Researcher: What surface does the binder cover on this DUF2795 domain-containing protein from Actinomycetes? The binder is a minibinder of 87 residues.

The target is: MANPNLTTPVTRIEIVDAIGGAFVASPVTAADLVAAADDAHARPEVLQTLRRLPARTYHSLRDLWEYLGDIPVDVED

The starting design is: SEEERRIERKIRRLLRVLAVIRGLKKILKALERIVAALAARSPTPEIAATLHSVRKSIAMLDTYEEVISDYVAKLRRKLERLRRARQ

This is the structural model for those sequences.
Amino acid sequence: MANPNLTTPVTRIEIVDAIGGAFVASPVTAADLVAAADDAHARPEVLQTLRRLPARTYHSLRDLWEYLGDIPVDVED
Amino acid sequence: SEEERRIERKIRRLLRVLAVIRGLKKILKALERIVAALAARSPTPEIAATLHSVRKSIAMLDTYEEVISDYVAKLRRKLERLRRARQ
Repeated sequence: MANPNLTTPVTRIEIVDAIGGAFVASPVTAADLVAAADDAHARPEVLQTLRRLPARTYHSLRDLWEYLGDIPVDVED
Repeated sequence: SEEERRIERKIRRLLRVLAVIRGLKKILKALERIVAALAARSPTPEIAATLHSVRKSIAMLDTYEEVISDYVAKLRRKLERLRRARQ
């Protein structure tokens, strides 16, 4: 599917684009976040990134970065 | 240095974006109050959907603000480190 060497890396801004509205229903689960990204037509790399999240509840976007610390904010980061 | 100036320009740009987000949030929160009052008086599916959409937009702006604010803080720390290394 996507080759990391041939595609734009996932960024925190892209994750916000895909799921930022999901926290209207806070707290949310990792499955809820994947479903929200899928509904937003996020690219497979974003879905794969979100699937790294442990099966627990999340109260805010900030809670994700503990588990996704390697994701840069922007492509220039 | 050129890197320090580049970071300073990026911080200024991001602070302008934060100001816009914060202004939009104030407007949307005012709209939320109006739509919520309408929903209480005339609970229709259209008004309920509008209220949900407004709330979702506020939540989206909150998440953009959070990420951008954290990035500004990170850039400020990087700038401080570069300035100290030049002393």

Modeller: It covers a helical face carrying the target's V16, D17, G20, G21 and V24, the neighbouring L61 and R62, and an acidic loop with E76 and D77. The binder's second helix makes most of the contacts. All structures and outcomes here come from computation, not from experiment. Each mutant is built on the best design so far, the reference, and compared with it.

Researcher: Would V to F at binder position 67 be a gain or a loss for binding?

Modeller: A predicted gain. V67, on the second helix, touches only the target's V16 and L61. The phenyl ring keeps both and reaches R12, I13, W65 and V73, probably filling a largely hydrophobic hollow more completely. This mutant becomes the reference.

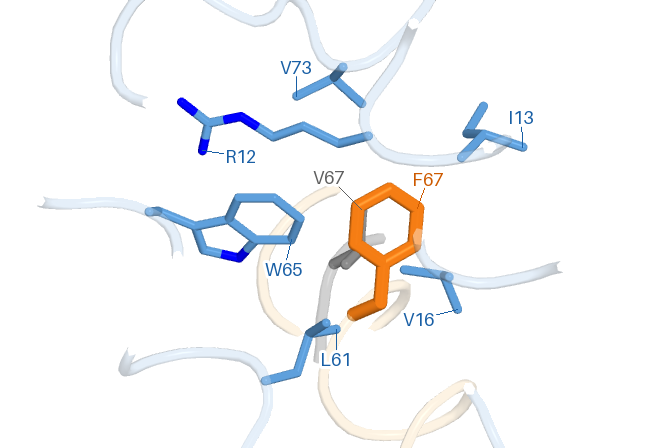
V to F at position 67, old side chain gray and new one orange, with the target's R12, I13, V16, L61, W65 and V73 in blue. Here and below, any dashes link polar atoms that lie close in one sampled model; only those that persist from model to model count as bonds in the text.

Researcher: With H to M at position 52, E to P at 66 and Y to Q at 71, is the binder tighter or looser?

Modeller: Far looser, by prediction, with no reliable pose. In the reference, H52 grazes the target's V24, E66 forms a salt bridge and a backbone hydrogen bond with its R62, and Y71 contacts its V73 and D77. Proline may disrupt the helix, but the three effects cannot be separated.

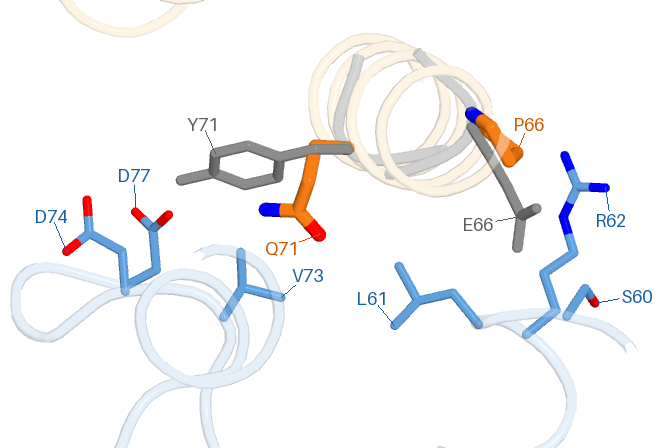
E to P at 66 and Y to Q at 71, laid onto the reference pose near the target's R62, V73 and D77.

Researcher: Is T to L at position 63 with F to I at 67 worth pursuing?

Modeller: No, it is predicted to bind much worse, and its placement is uncertain. T63 lies against the target's G20 and L61, hydrogen bonding to the G20 backbone. Leucine cannot make that bond and isoleucine lacks the ring's reach, so either could be responsible.

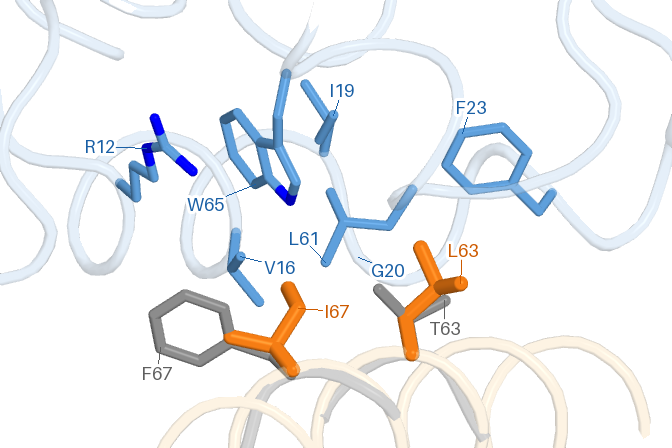
T to L at 63 and F to I at 67, laid onto the reference pose near the target's V16, G20, L61 and W65.

Researcher: What consequence does T to Y at position 63 have on its own?

Modeller: Predicted binding becomes much weaker, and no dependable complex emerges. Threonine sits close against the target's backbone at G20, where an aromatic ring probably has no room.

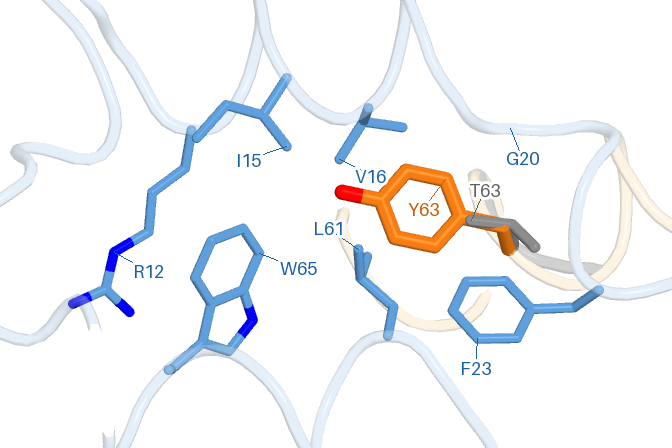
T to Y at 63, laid onto the reference pose near the target's V16, G20, F23 and L61.

Researcher: How does E to Y at position 66 alter recognition of the target?

Modeller: Modelled recognition worsens sharply, leaving the pose unresolved. Tyrosine gives up the charge that pairs with the target's R62 and adds a rigid ring. Without a trustworthy structure, it is unclear which matters.

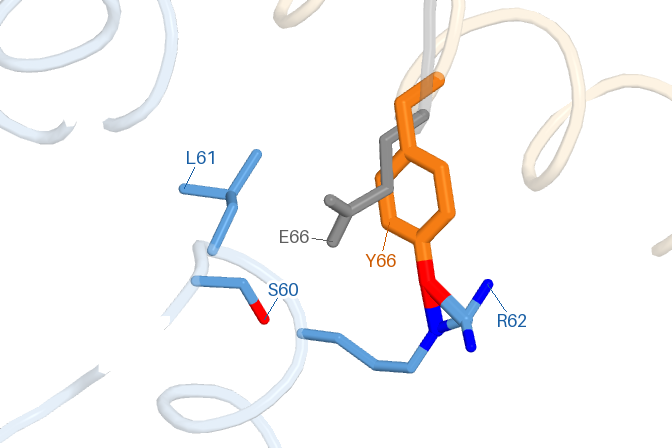
E to Y at 66, with the target's S60, L61 and R62.

Researcher: Would K to P at position 56 with D to E at 70 be a gain or a loss?

Modeller: A large predicted loss. K56 rests on the target's G21 and V24, whereas proline keeps only V24. E70 preserves the salt bridge from D70 to the target's R62. Proline within the helix is the likelier culprit, though it is not isolated.

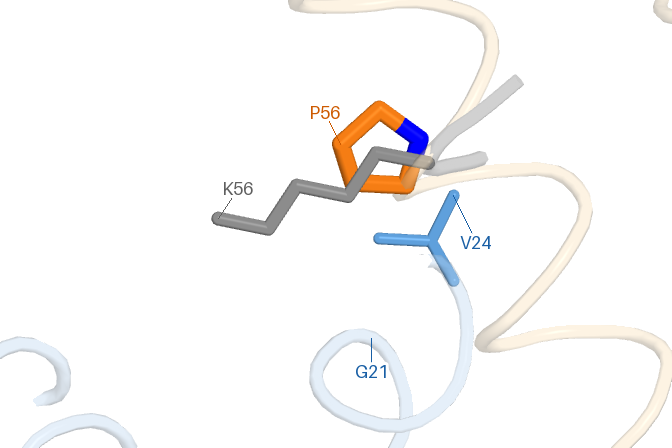
K to P at 56, with the target's G21 and V24.

Researcher: Is the mutant with K to F at position 74 tighter or looser?

Modeller: Neither; predicted affinity roughly matches the reference. In this reference K74 only brushes the target's V73, and phenylalanine finds no lasting partner, so little is traded. The lysine stays.

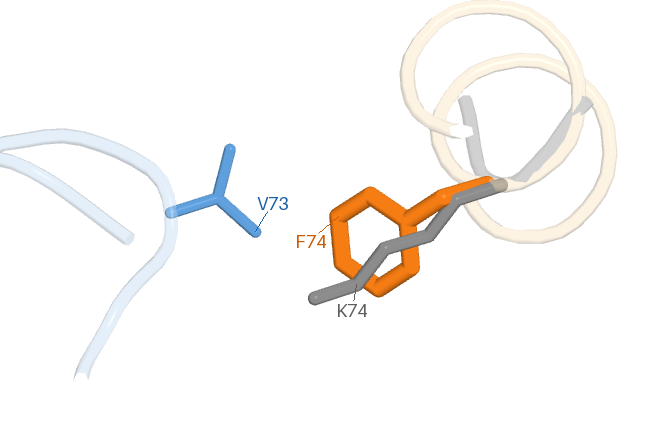
K to F at 74, with the target's V73.

Researcher: Is T to D at position 63 worth pursuing?

Modeller: No, it is expected to bind worse. Aspartate leaves the target's G20, lies against S60 and L61, and hydrogen bonds to the L61 backbone. The pose shifts: the binder's K56 gains hydrogen bonds to the target's S26 but leaves G21, and the binder's M60 trades G20 for V24. A carboxylate seems poorly suited to the spot threonine occupies.

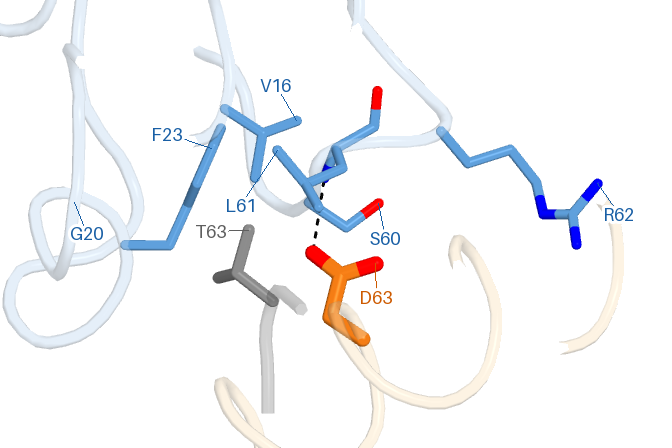
T to D at 63, with the target's G20, S60 and L61.

Researcher: What does M to R at position 60 do to binding?

Modeller: Binding becomes stronger in the prediction, and this is the new reference. Both side chains rest on the target's G20, and the binder's A59 gains contact with G21. Arginine may suit this acidic target, but no new salt bridge appears, so the contacts explain little.

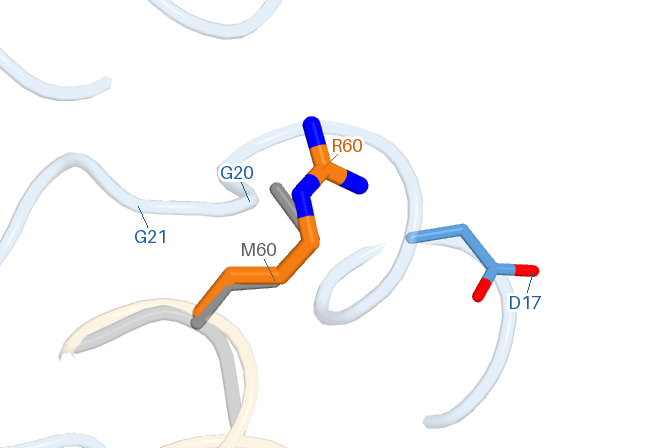
M to R at 60, with the target's D17, G20 and G21.

Researcher: How do S to N at position 57 and T to S at 63 alter recognition?

Modeller: Predicted recognition improves, and both edits are carried forward. Position 57 has no stable target contact either way. In this reference T63 touches only the target's L61, while serine also lies against G20 and hydrogen bonds to its backbone. The binder's E66 gains a bond to the target's S60, though E66 and F67 leave L61. The smaller side chain may fit more closely, but its effect is not isolated.

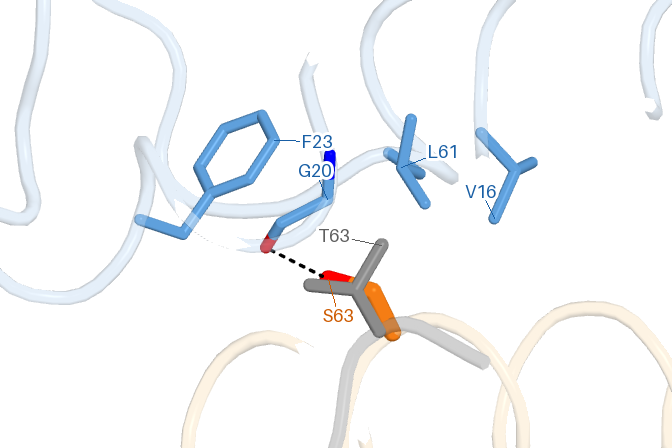
T to S at 63, with the target's V16, G20, F23 and L61.

Researcher: Would F to W at position 67 be a gain or a loss?

Modeller: A large loss, as computed. Tryptophan keeps the target's R12, I13, V16 and V73 but loses W65, while the binder's E66 gains a bond to the target's L61 backbone. The double ring may be too bulky, although these modest contact changes hardly account for the drop.

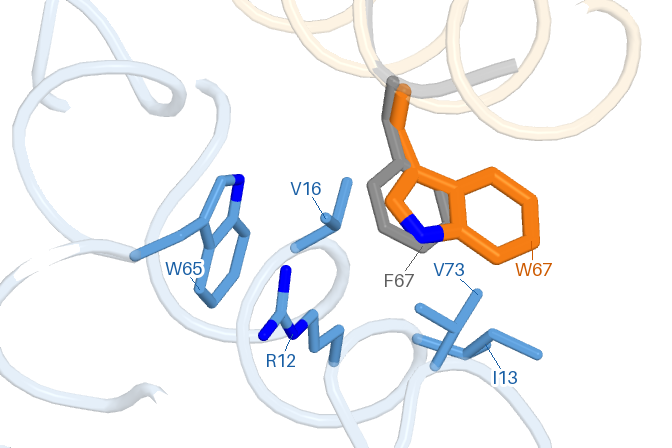
F to W at 67, with the target's R12, I13, V16, W65 and V73.

Researcher: With E to M at position 66, F to V at 67 and K to R at 74, is the binder tighter or looser?

Modeller: Tighter, by prediction, so all three enter the reference. M66 lies against the target's R62 without glutamate's hydrogen bonds. V67 keeps only W65 and V73, and R74 retains the salt bridge that K74 now makes to D77. Elsewhere, the binder's R13 pairs with the target's E76, S63 trades L61 for V16, and Y64 gains I13 while packing less on D17. Neighbours seem to take over surface that phenylalanine covered, but no single edit can be credited.

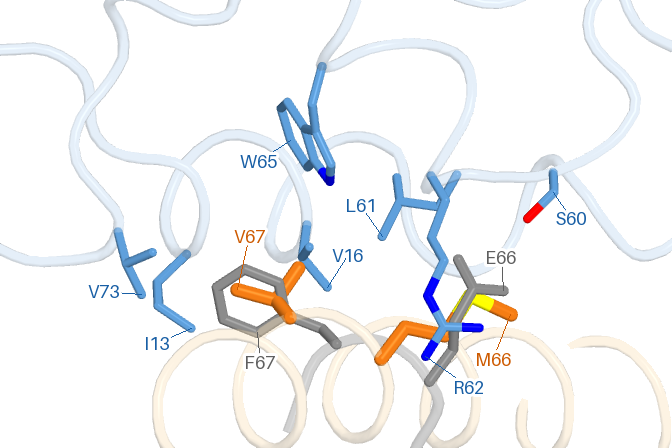
E to M at 66 and F to V at 67, with the target's I13, V16, R62, W65 and V73.

Researcher: Is K to R at position 10 worth pursuing?

Modeller: Not for binding, which is predicted to stay about the same. K10, on the first helix, pairs with the target's D74 and E76. Arginine keeps only E76, and the binder's Y71 also loses D74. Those contacts appear dispensable here. K10 stays.

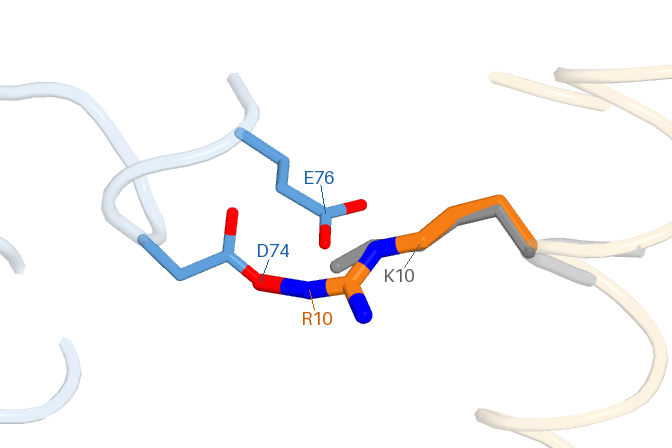
K to R at 10, with the target's D74 and E76.

Researcher: What follows from K to L at position 10, K to E at 56 and A to I at 59?

Modeller: Modelled binding becomes weaker. L10 loses both salt bridges, and Y71 loses the target's D74. E56 still rests on the target's G21 and V24, I59 adds F23 to those two, and the binder's R60 gains G21. Losing positive charge against an acidic target plausibly outweighs the added packing, though the edits are not separated.

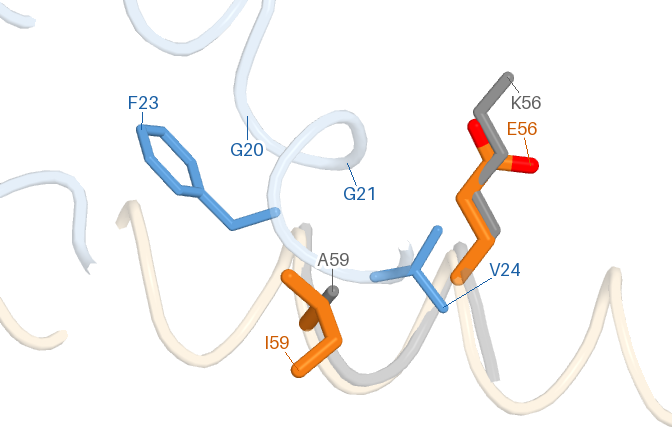
K to E at 56 and A to I at 59, with the target's G21, F23 and V24.

Researcher: How do S to V at position 63 and Y to F at 71 alter recognition?

Modeller: It worsens greatly in the prediction, with no credible docked arrangement. Each edit removes a hydroxyl: S63 hydrogen bonds to the target's G20 backbone, and Y71 to its D74. Since Y71 can lose that bond at little cost in the mutant with R10, suspicion leans toward valine, without proof.

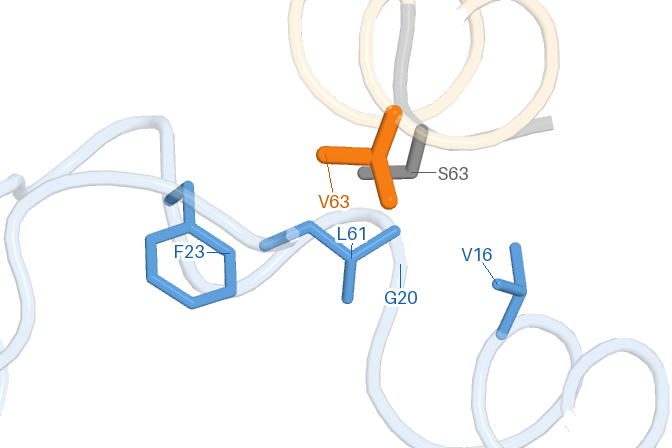
S to V at 63, laid onto the reference pose near the target's V16, G20, F23 and L61.

Researcher: Would R to Q at position 55 be a gain or a loss?

Modeller: Neither, as modelled. Both side chains merely skim the target's V24, so this position seems peripheral. R55 stays.

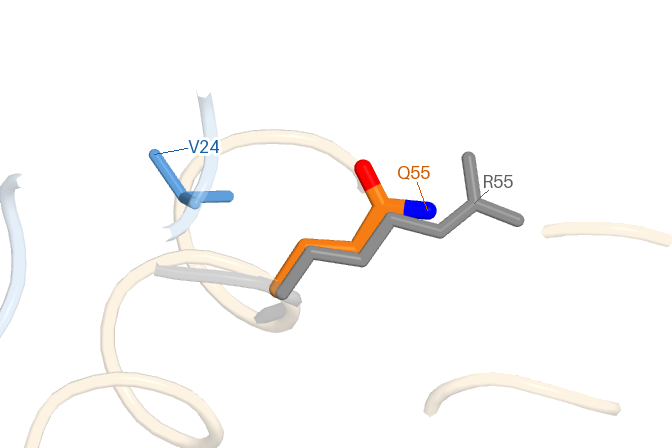
R to Q at 55, with the target's V24.

Researcher: With R to E at position 13, M to E at 66 and R to K at 74, is the binder tighter or looser?

Modeller: Looser, by prediction. E13 loses the salt bridge to the target's E76. E66 restores a salt bridge and backbone bond to R62, and K74 still pairs with D77. The binder's S63 loses the target's V16, and V67 trades V73 for V16. Reversing a charge beside the acidic loop is a plausible cause, but either reversion may contribute.

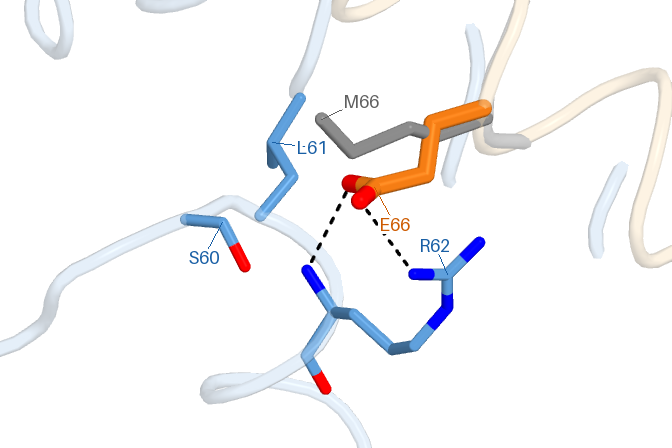
M to E at 66, with the target's S60, L61 and R62.

Researcher: Is Y to R at position 64 with R to F at 74 worth pursuing?

Modeller: No, it is predicted to bind far worse. Y64 packs against the target's I13 and V16 and hydrogen bonds to D17, whereas arginine offers only a salt bridge to D17. F74 loses D77, the binder's R13 loses E76, and S63 and V67 shift as in the previous mutant. Phenylalanine at 74 was tolerated earlier, which suggests the missing tyrosine matters, but that reference had no D77 bridge from this position to lose.

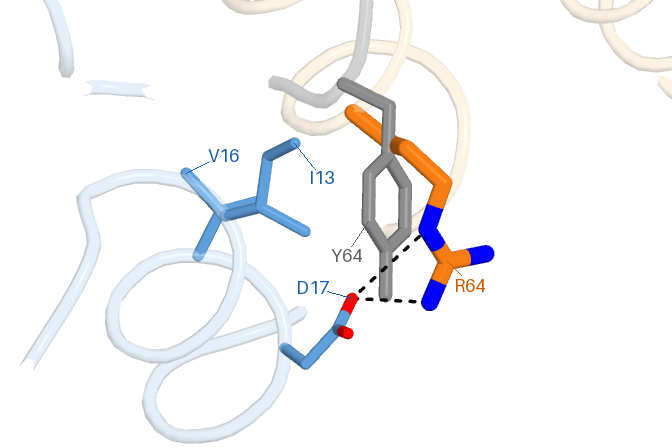
Y to R at 64, with the target's I13, V16 and D17.

Researcher: Which design is best overall?

Modeller: The one with S to N at position 57, M to R at 60, T to S at 63, E to M at 66 and K to R at 74, with position 67 back at valine. It is predicted to bind far better than the start, with a confidently modelled interface.

Its sequence is: SEEERRIERKIRRLLRVLAVIRGLKKILKALERIVAALAARSPTPEIAATLHSVRKNIARLDSYEMVISDYVARLRRKLERLRRARQ

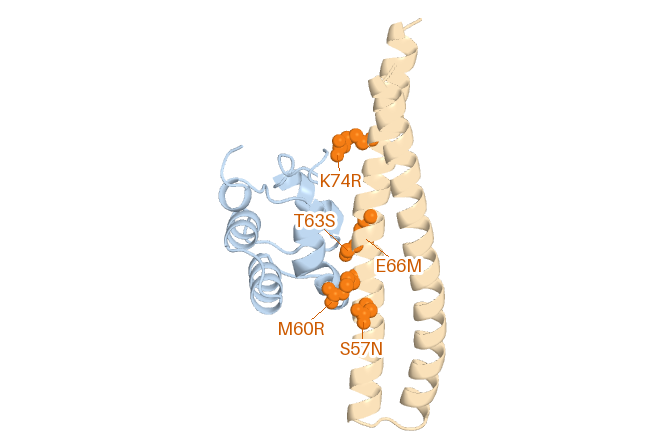
The final complex, target in pale blue and binder in pale orange, with side chains that differ from the start as orange spheres.

Researcher: What does this target want from a binder?

Modeller: The predictions favor an unbroken helix across the target's G20, G21 and V24, with arginine at binder position 60 and a small hydroxyl side chain at 63 to meet the G20 backbone. The best design has tyrosine at 64 over the target's I13, V16 and D17, and at 71 against its acidic loop. Position 67 suits phenylalanine or valine, depending on its neighbours. M66 and D70 meet the target's R62, while positive side chains at 10, 13 and 74 pair with its D74, E76 and D77.

The predictions disfavor tyrosine or aspartate at 63, tyrosine at 66 and tryptophan at 67. On evidence from combined edits only, they also argue against proline in the binding helix, purely hydrophobic side chains at 63, replacing Y64, and removing positive charge opposite the acidic loop.